The target was a DNA ligase from Vibrionaceae, possibly a single domain of it: MNQNVCPHCSSELSWKNDQYYCDFCQQSVLKKAVCPDCQSTMEKLQACGSASYFCHSCNELKSKSRVQICFEMMD

The starting binder was an antibody Fv: VH: QVQLVQSGAEVKKPGSSVKVSCKASGGNFRRDPISWVRQAPGQGLEWMGGIIPGLGRTNYAQKFQGRVTITADESTSTAYMELSSLRSEDTAVYYCARSSPRLHAYVFDYWGRGTLVTVSS VL: DIQMTQSPSTLSASVGDRVTITCRASEGVYDYLAWYQQKPGKAPKLLIYKVSTLYSGVPSRFSGSRSGTEFTLTISSLQPDDFATYYCQQYYITSSTFGGGTKVEIK

Predicted complex (target, then binder):
Amino acid sequence: MNQNVCPHCSSELSWKNDQYYCDFCQQSVLKKAVCPDCQSTMEKLQACGSASYFCHSCNELKSKSRVQICFEMMD
Amino acid sequence: QVQLVQSGAEVKKPGSSVKVSCKASGGNFRRDPISWVRQAPGQGLEWMGGIIPGLGRTNYAQKFQGRVTITADESTSTAYMELSSLRSEDTAVYYCARSSPRLHAYVFDYWGRGTLVTVSS
Amino acid sequence: DIQMTQSPSTLSASVGDRVTITCRASEGVYDYLAWYQQKPGKAPKLLIYKVSTLYSGVPSRFSGSRSGTEFTLTISSLQPDDFATYYCQQYYITSSTFGGGTKVEIK
């Protein structure tokens, strides 16, 4: 599994205009972390070289092993 | 607006190969993934693999790795699926299916009518 | 490979019934779940993707939901056009598998 790939064409995503972008598809792509318990998009908390994931709906941190990073075509 | 027109039914002997075509019209052939999904009589759907025509990038289901080859010809807007070393259990309807630009590559909003491939002695 | 276990395999119902079809993934697939409808002799039609997003032109009586790794397609009031076989599909990452199908038959 490569980190940032387009869900439509699997090309590596670039970073443009504060968004992930697929140059081949010419479309922006949303990178999100999905809460395993309530399906809400979670907040990534970055501290001291590590990342945690917080679900505001559950009001708790979720284990990295339970979190899925997902990509979704935007527009 | 997108149409997928598949080649006609085929009858094949065990051990041979079959190559099914899928001509696309409408949409953007170069950018839009085309997958192949088969369905044996009375059975469910089975994803075989797919291709991004403009990149030539393919992915195959593990079950078919080594027996299936998916290609695309941009000049004719046609995708192909070739299945080798045919067995009787490969008797099925073979569909091509397409994902529109705003969808994930394996979410199929357009489908061909299917091509029946019968493998019998 | 991620297995999709779909139940029931066959369901008898009458026009007007609320119909519920379930699909359970062998591991997490998150939002990468779609539903298709197929009638005899025809290609499947996309109904729902991303668990609960209705595809264009799909009647609002169809809905999708998720609880953990269990996914549900609901038809709120079954219509004559809805007698068909339904398939769930996971499309997580670079591969895809379908459930075994649920045939919805007239009672």

The site comprised the target loops bearing Pro7 to Ser11, Phe24, Cys25, Cys38 to Thr41 and Asp75, along with the strand residues Gln26, Gln27, Lys32, Val34 and Cys70 to Met73. Binder residues are marked HC (heavy chain) or LC (light chain) and numbered sequentially along each chain; unmarked residues belong to the target. All structures and binding outcomes were computed, and none was measured experimentally. The starting Fv could not be placed on the target with confidence.

With LC Tyr32Asp, in CDR-L1, the binder was predicted to hold the target about as tightly as before. The aspartate, a short acidic group in place of an aromatic ring, formed no consistent contact, and the starting design remained the best design so far.

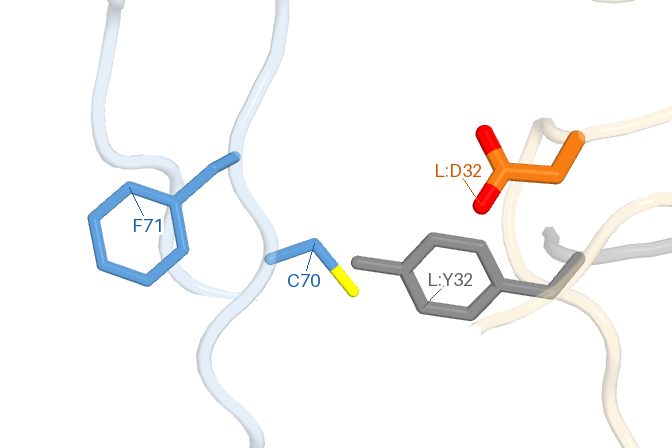
LC Tyr32Asp near Cys70 and Phe71, with the old side chain in gray, the new one in orange and target residues in blue. These views use one predicted model apiece and draw its polar contacts as dashes; only those that persist from model to model count as bonds in the text.

As a variant of the starting design, HC Arg31Trp was an equally effective binder in the prediction. Trading a positive charge in CDR-H1 for a large aromatic surface left the binding position uncertain, and the replacement was dropped.

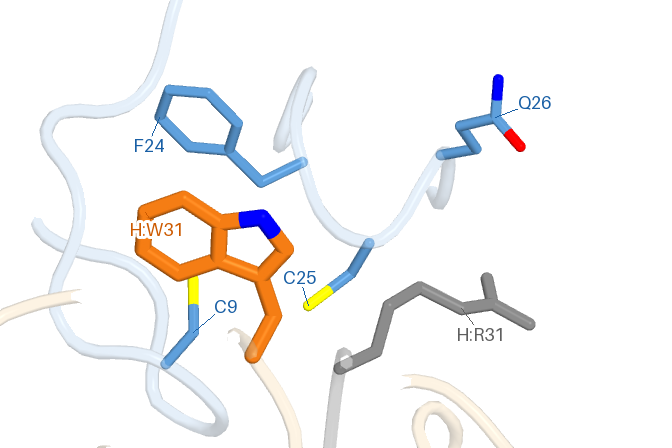
HC Arg31Trp with Cys9, Phe24, Cys25 and Gln26.

In a word, the computed effect of HC Ser100Ala was neutral. This replacement removed a hydroxyl from CDR-H3, but neither form docked reliably enough for contacts to be assigned. The serine stayed.

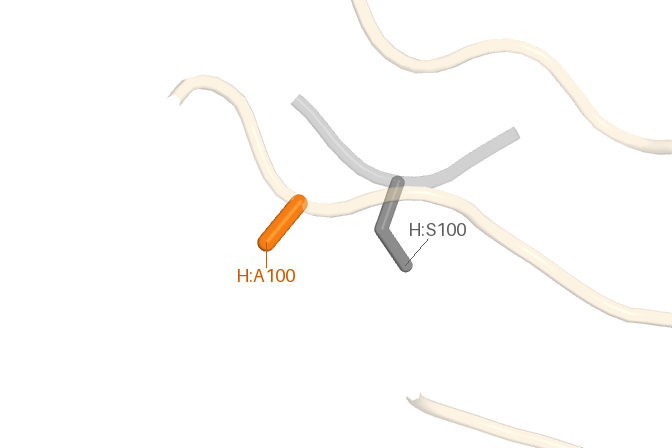
HC Ser100Ala, with no target residue near enough to be drawn.

The next design carried LC Tyr30Phe, which left predicted binding essentially unaffected. The CDR-L1 phenylalanine lay against Val34, Gln68 and Cys70, a largely nonpolar setting suited to a ring. These contacts brought no overall advantage, however, and the tyrosine was retained.

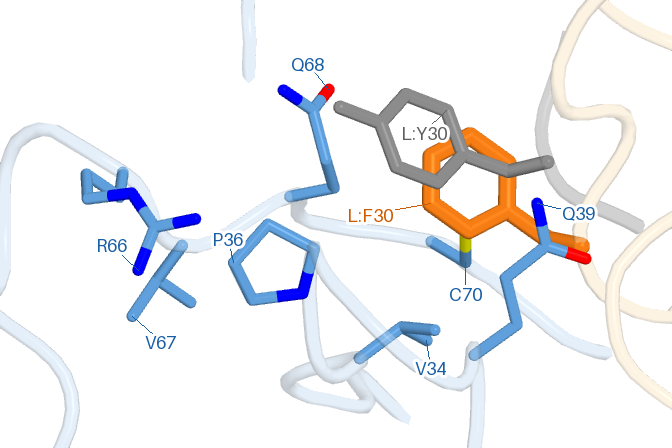
LC Tyr30Phe with target residues including Val34, Gln39, Gln68 and Cys70.

With LC Tyr32Leu, the binder appeared in the model to bind just as tightly as the starting design. Its placement remained uncertain. Neither an acidic nor an aliphatic side chain had helped here, and the leucine was discarded.

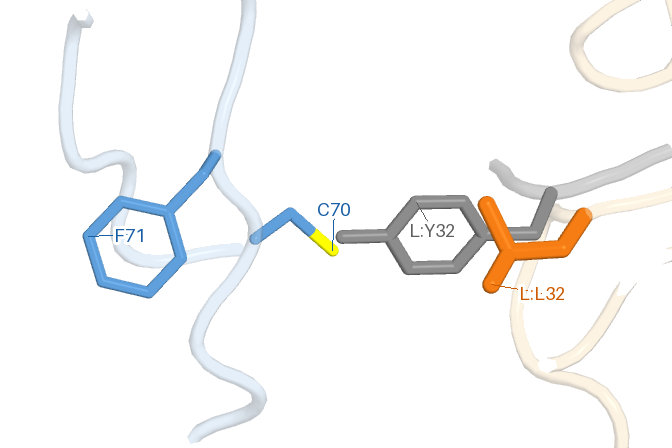
LC Tyr32Leu beside Cys70 and Phe71.

The variant HC Leu55Tyr was predicted to be a weaker binder than the starting design and was set aside. Tyrosine brought more bulk and a hydroxyl to CDR-H2, but with no dependable structure for either complex, contacts could not explain the loss.

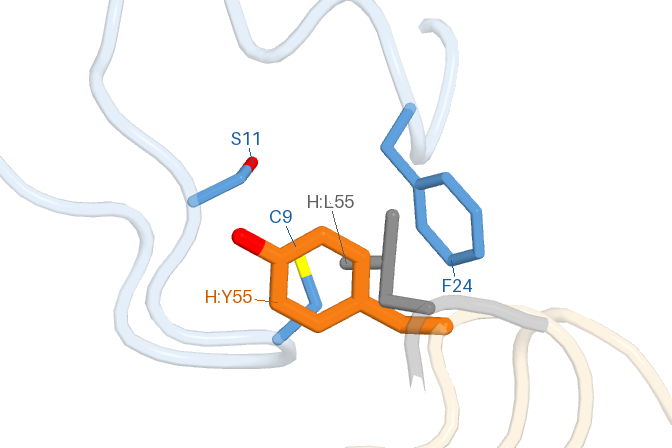
HC Leu55Tyr with Cys9, Ser11 and Phe24.

The computed verdict on LC Asp31Lys was, in a word, better. The Fv now took up a definable position, with the new CDR-L1 lysine just grazing Glu72. Such light contact seemed too little to explain the gain alone; more probably, reversing the charge turned repulsion from that glutamate into attraction. This became the best design so far, and LC Lys31 was carried forward.

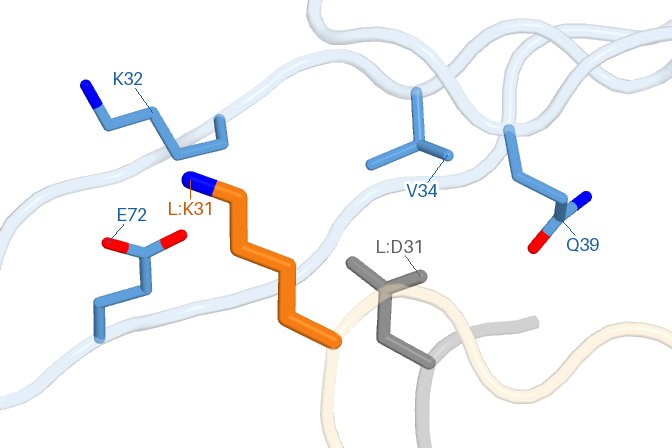
LC Asp31Lys with Lys32, Val34, Gln39 and Glu72.

HC Arg30Leu was examined on this new background, and modelled binding was largely unaffected. The CDR-H1 arginine had rested against Phe24, whereas the shorter leucine only brushed it. Elsewhere, the framework residue LC Arg66 lost its packing and hydrogen bond with Gln39. A more hydrophobic residue had not produced closer packing, and the arginine was kept.

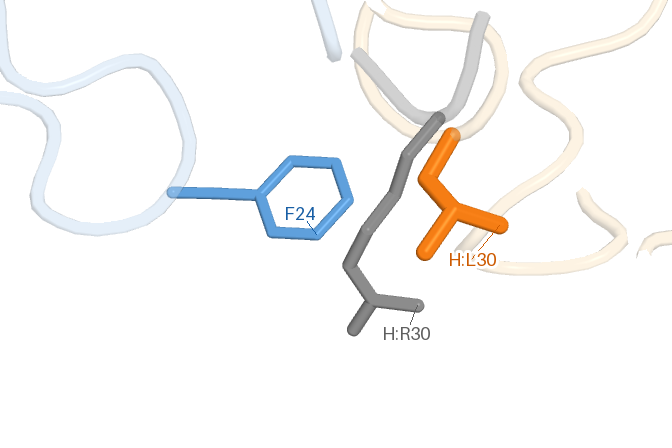
HC Arg30Leu next to Phe24.

With HC Pro101Gly, the binder was expected to bind about as tightly as the best design so far. The CDR-H3 proline had made only glancing contact with His8 and Gln27, and glycine kept just the touch on Gln27. LC Arg66 again lost its hydrogen bond to the Gln39 backbone. The proline ring apparently contributed little, but removing it offered nothing, so it stayed.

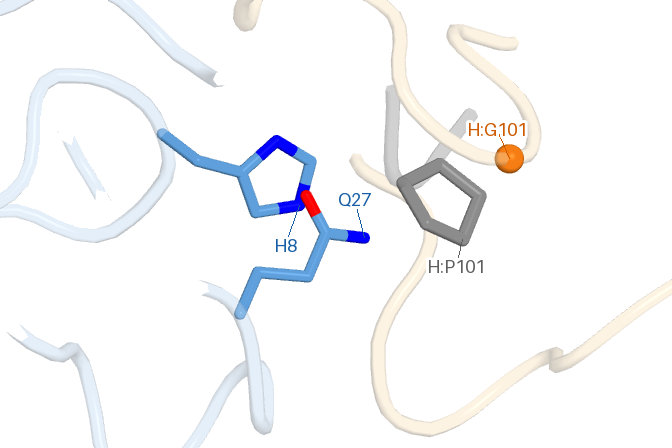
HC Pro101Gly with His8 and Gln27.

HC Leu55Lys was likewise an equally effective binder by prediction. Leucine had packed against Phe24. Lysine, with its hydrocarbon stem and polar tip, preserved that contact while packing against Ser11 and hydrogen bonding to it. However, HC Arg30 left Phe24, and HC Arg31 lost its hydrogen bonds to His8 and the Phe24 backbone. Gains and losses may have cancelled, and the replacement was not adopted.

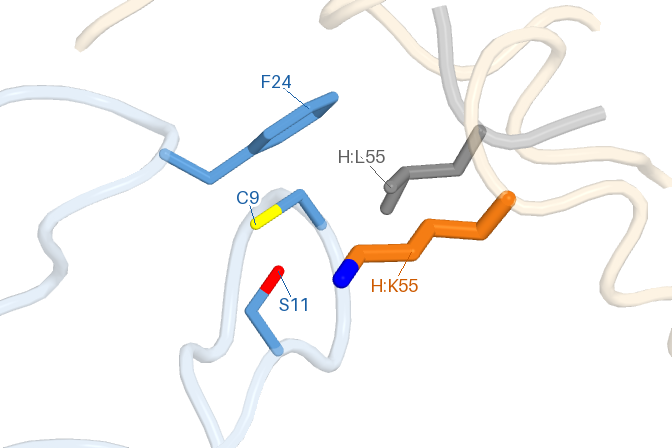
HC Leu55Lys with Cys9, Ser11 and Phe24.

The predicted effect of HC His104Val could be summed up as neutral. The CDR-H3 histidine had both packed on Pro7 and hydrogen bonded to its backbone; nonpolar valine could only pack. Meanwhile, the LC Val29 backbone gained a hydrogen bond to Gln39, LC Tyr92 gained one to the Phe71 backbone, and LC Ile93 met Pro7, while LC Arg66 lost its bond to the Cys38 backbone. The interface seemed to have rearranged without net benefit, and histidine was retained.

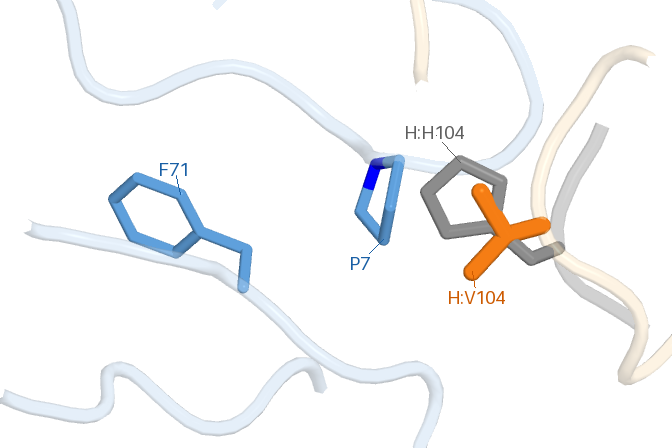
HC His104Val with Pro7 and Phe71.

Another design introduced HC Pro33Thr, which enhanced predicted binding. The CDR-H1 proline had simply leaned on His8, whereas threonine hydrogen bonded to it. The HC Ser100 backbone also bonded to His8, HC Arg57 bonded to Ser11, and HC Leu55 packed against Cys9. In exchange, HC Asp32 gave up its hydrogen bond to His8, and HC Arg31 lost contact with Gln26. A small polar residue probably suited the imidazole better and let the heavy chain settle around this target loop. HC Thr33 joined LC Lys31 in the best design so far.

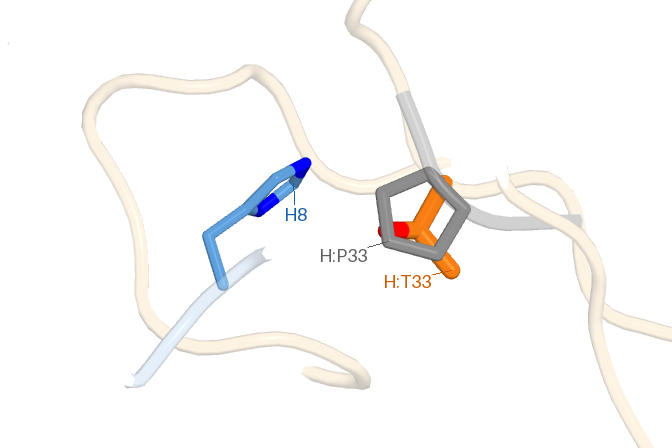
HC Pro33Thr beside His8.

With LC Tyr30Phe made on this background, the binder was predicted to bind less tightly. The tyrosine had packed against Val34, Cys70 and Glu72 and hydrogen bonded to Thr41 and Glu72. Phenylalanine kept the packing on Val34 and Cys70 and a backbone hydrogen bond to Gln39, and it also touched Lys32, but it lost Thr41 and Glu72. LC Phe30's neighbor LC Tyr32 gained contact with Cys70, while LC Lys31 came close to the like-charged Lys32 and HC His104 lost its bond to the Pro7 backbone. The same replacement had been neutral in the starting design, suggesting that the hydroxyl mattered only once the Fv was positioned to use it. Tyrosine stayed.

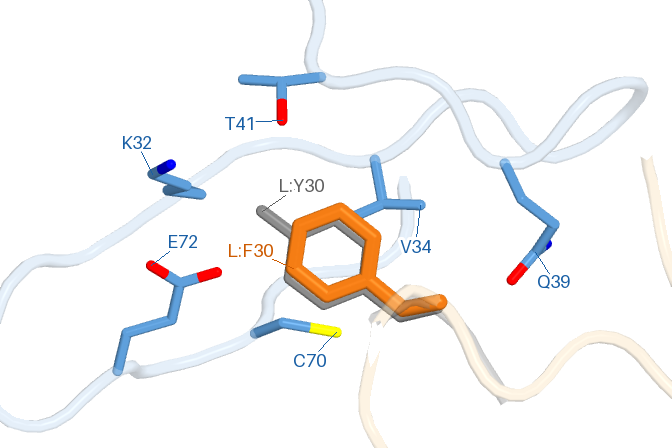
LC Tyr30Phe with Lys32, Val34, Gln39, Thr41, Cys70 and Glu72.

As a variant of the best design so far, LC Tyr32Phe was a stronger binder in the prediction and was carried forward. The tyrosine had hydrogen bonded to the Phe71 backbone; phenylalanine instead packed against Cys70 and Glu72. Freed of its hydroxyl, the ring may have settled more closely onto the strand. Aspartate and leucine had brought no gain here, although both were tried before the Fv had a settled position and so did not prove that a ring was required.

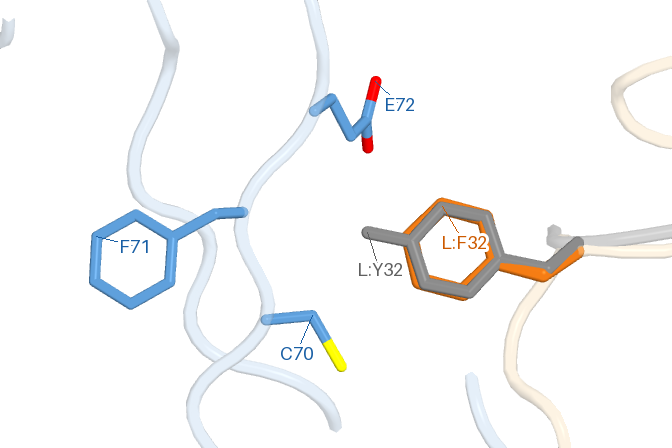
LC Tyr32Phe with Cys70, Phe71 and Glu72.

In a word, the modelled effect of HC Asp32Leu was neutral. Both side chains at this CDR-H1 position merely skimmed His8, and with leucine present, HC Arg30 no longer packed on Phe24. The position seemed peripheral in this design, and the aspartate was kept.

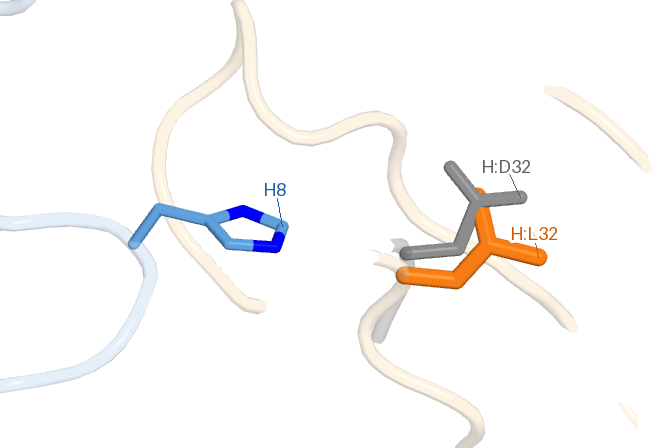
HC Asp32Leu near His8.

The best design overall therefore combined HC Pro33Thr with LC Asp31Lys/Tyr32Phe: VH: QVQLVQSGAEVKKPGSSVKVSCKASGGNFRRDTISWVRQAPGQGLEWMGGIIPGLGRTNYAQKFQGRVTITADESTSTAYMELSSLRSEDTAVYYCARSSPRLHAYVFDYWGRGTLVTVSS VL: DIQMTQSPSTLSASVGDRVTITCRASEGVYKFLAWYQQKPGKAPKLLIYKVSTLYSGVPSRFSGSRSGTEFTLTISSLQPDDFATYYCQQYYITSSTFGGGTKVEIK

It was predicted to bind far better than the starting Fv, although its modelled interface was only moderately certain.

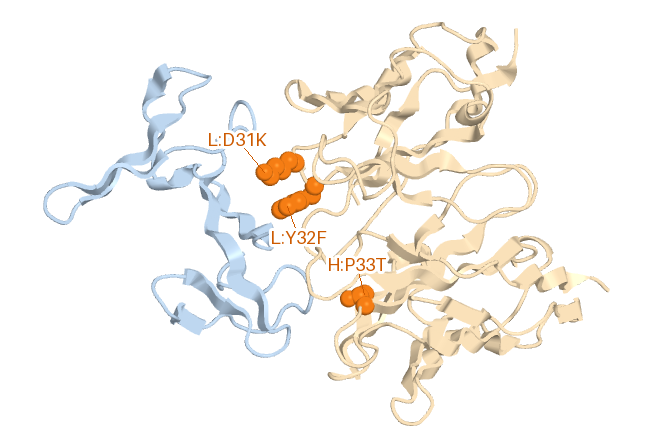
The final complex, with the target in pale blue, the binder in pale orange and the side chains that differ from the start as orange spheres.

Taken together, the predictions favored a binder that engaged the target with both chains. On the heavy-chain side, His8 was central. It took hydrogen bonds from a small hydroxyl-bearing residue, HC Thr33, and from the backbones of HC Arg31, HC Ser100 and HC Leu103. HC His104 and HC Ala105 bonded to the Pro7 backbone. The aliphatic HC Ile52 and HC Leu55 covered Cys9 and Phe24, with HC Arg30 and HC Arg31 also lying against Phe24 and HC Arg57 bonding to the Cys9 backbone and Ser11.

On the light-chain side, the predictions favored three adjacent CDR-L1 residues gathered around Glu72: tyrosine at LC 30, to pack on Val34 and Cys70 and bond to Thr41 and Glu72; a positive charge at LC 31, where lysine finally formed a salt bridge with Glu72; and a nonpolar ring at LC 32, to lie on Cys70 and Glu72. They argued against an acidic residue at LC 31, against removing the LC Tyr30 hydroxyl from the settled interface and, more tentatively, against tyrosine at HC 55. Hydrophobic replacements at HC 30, 31, 32 and 104 brought no predicted gain.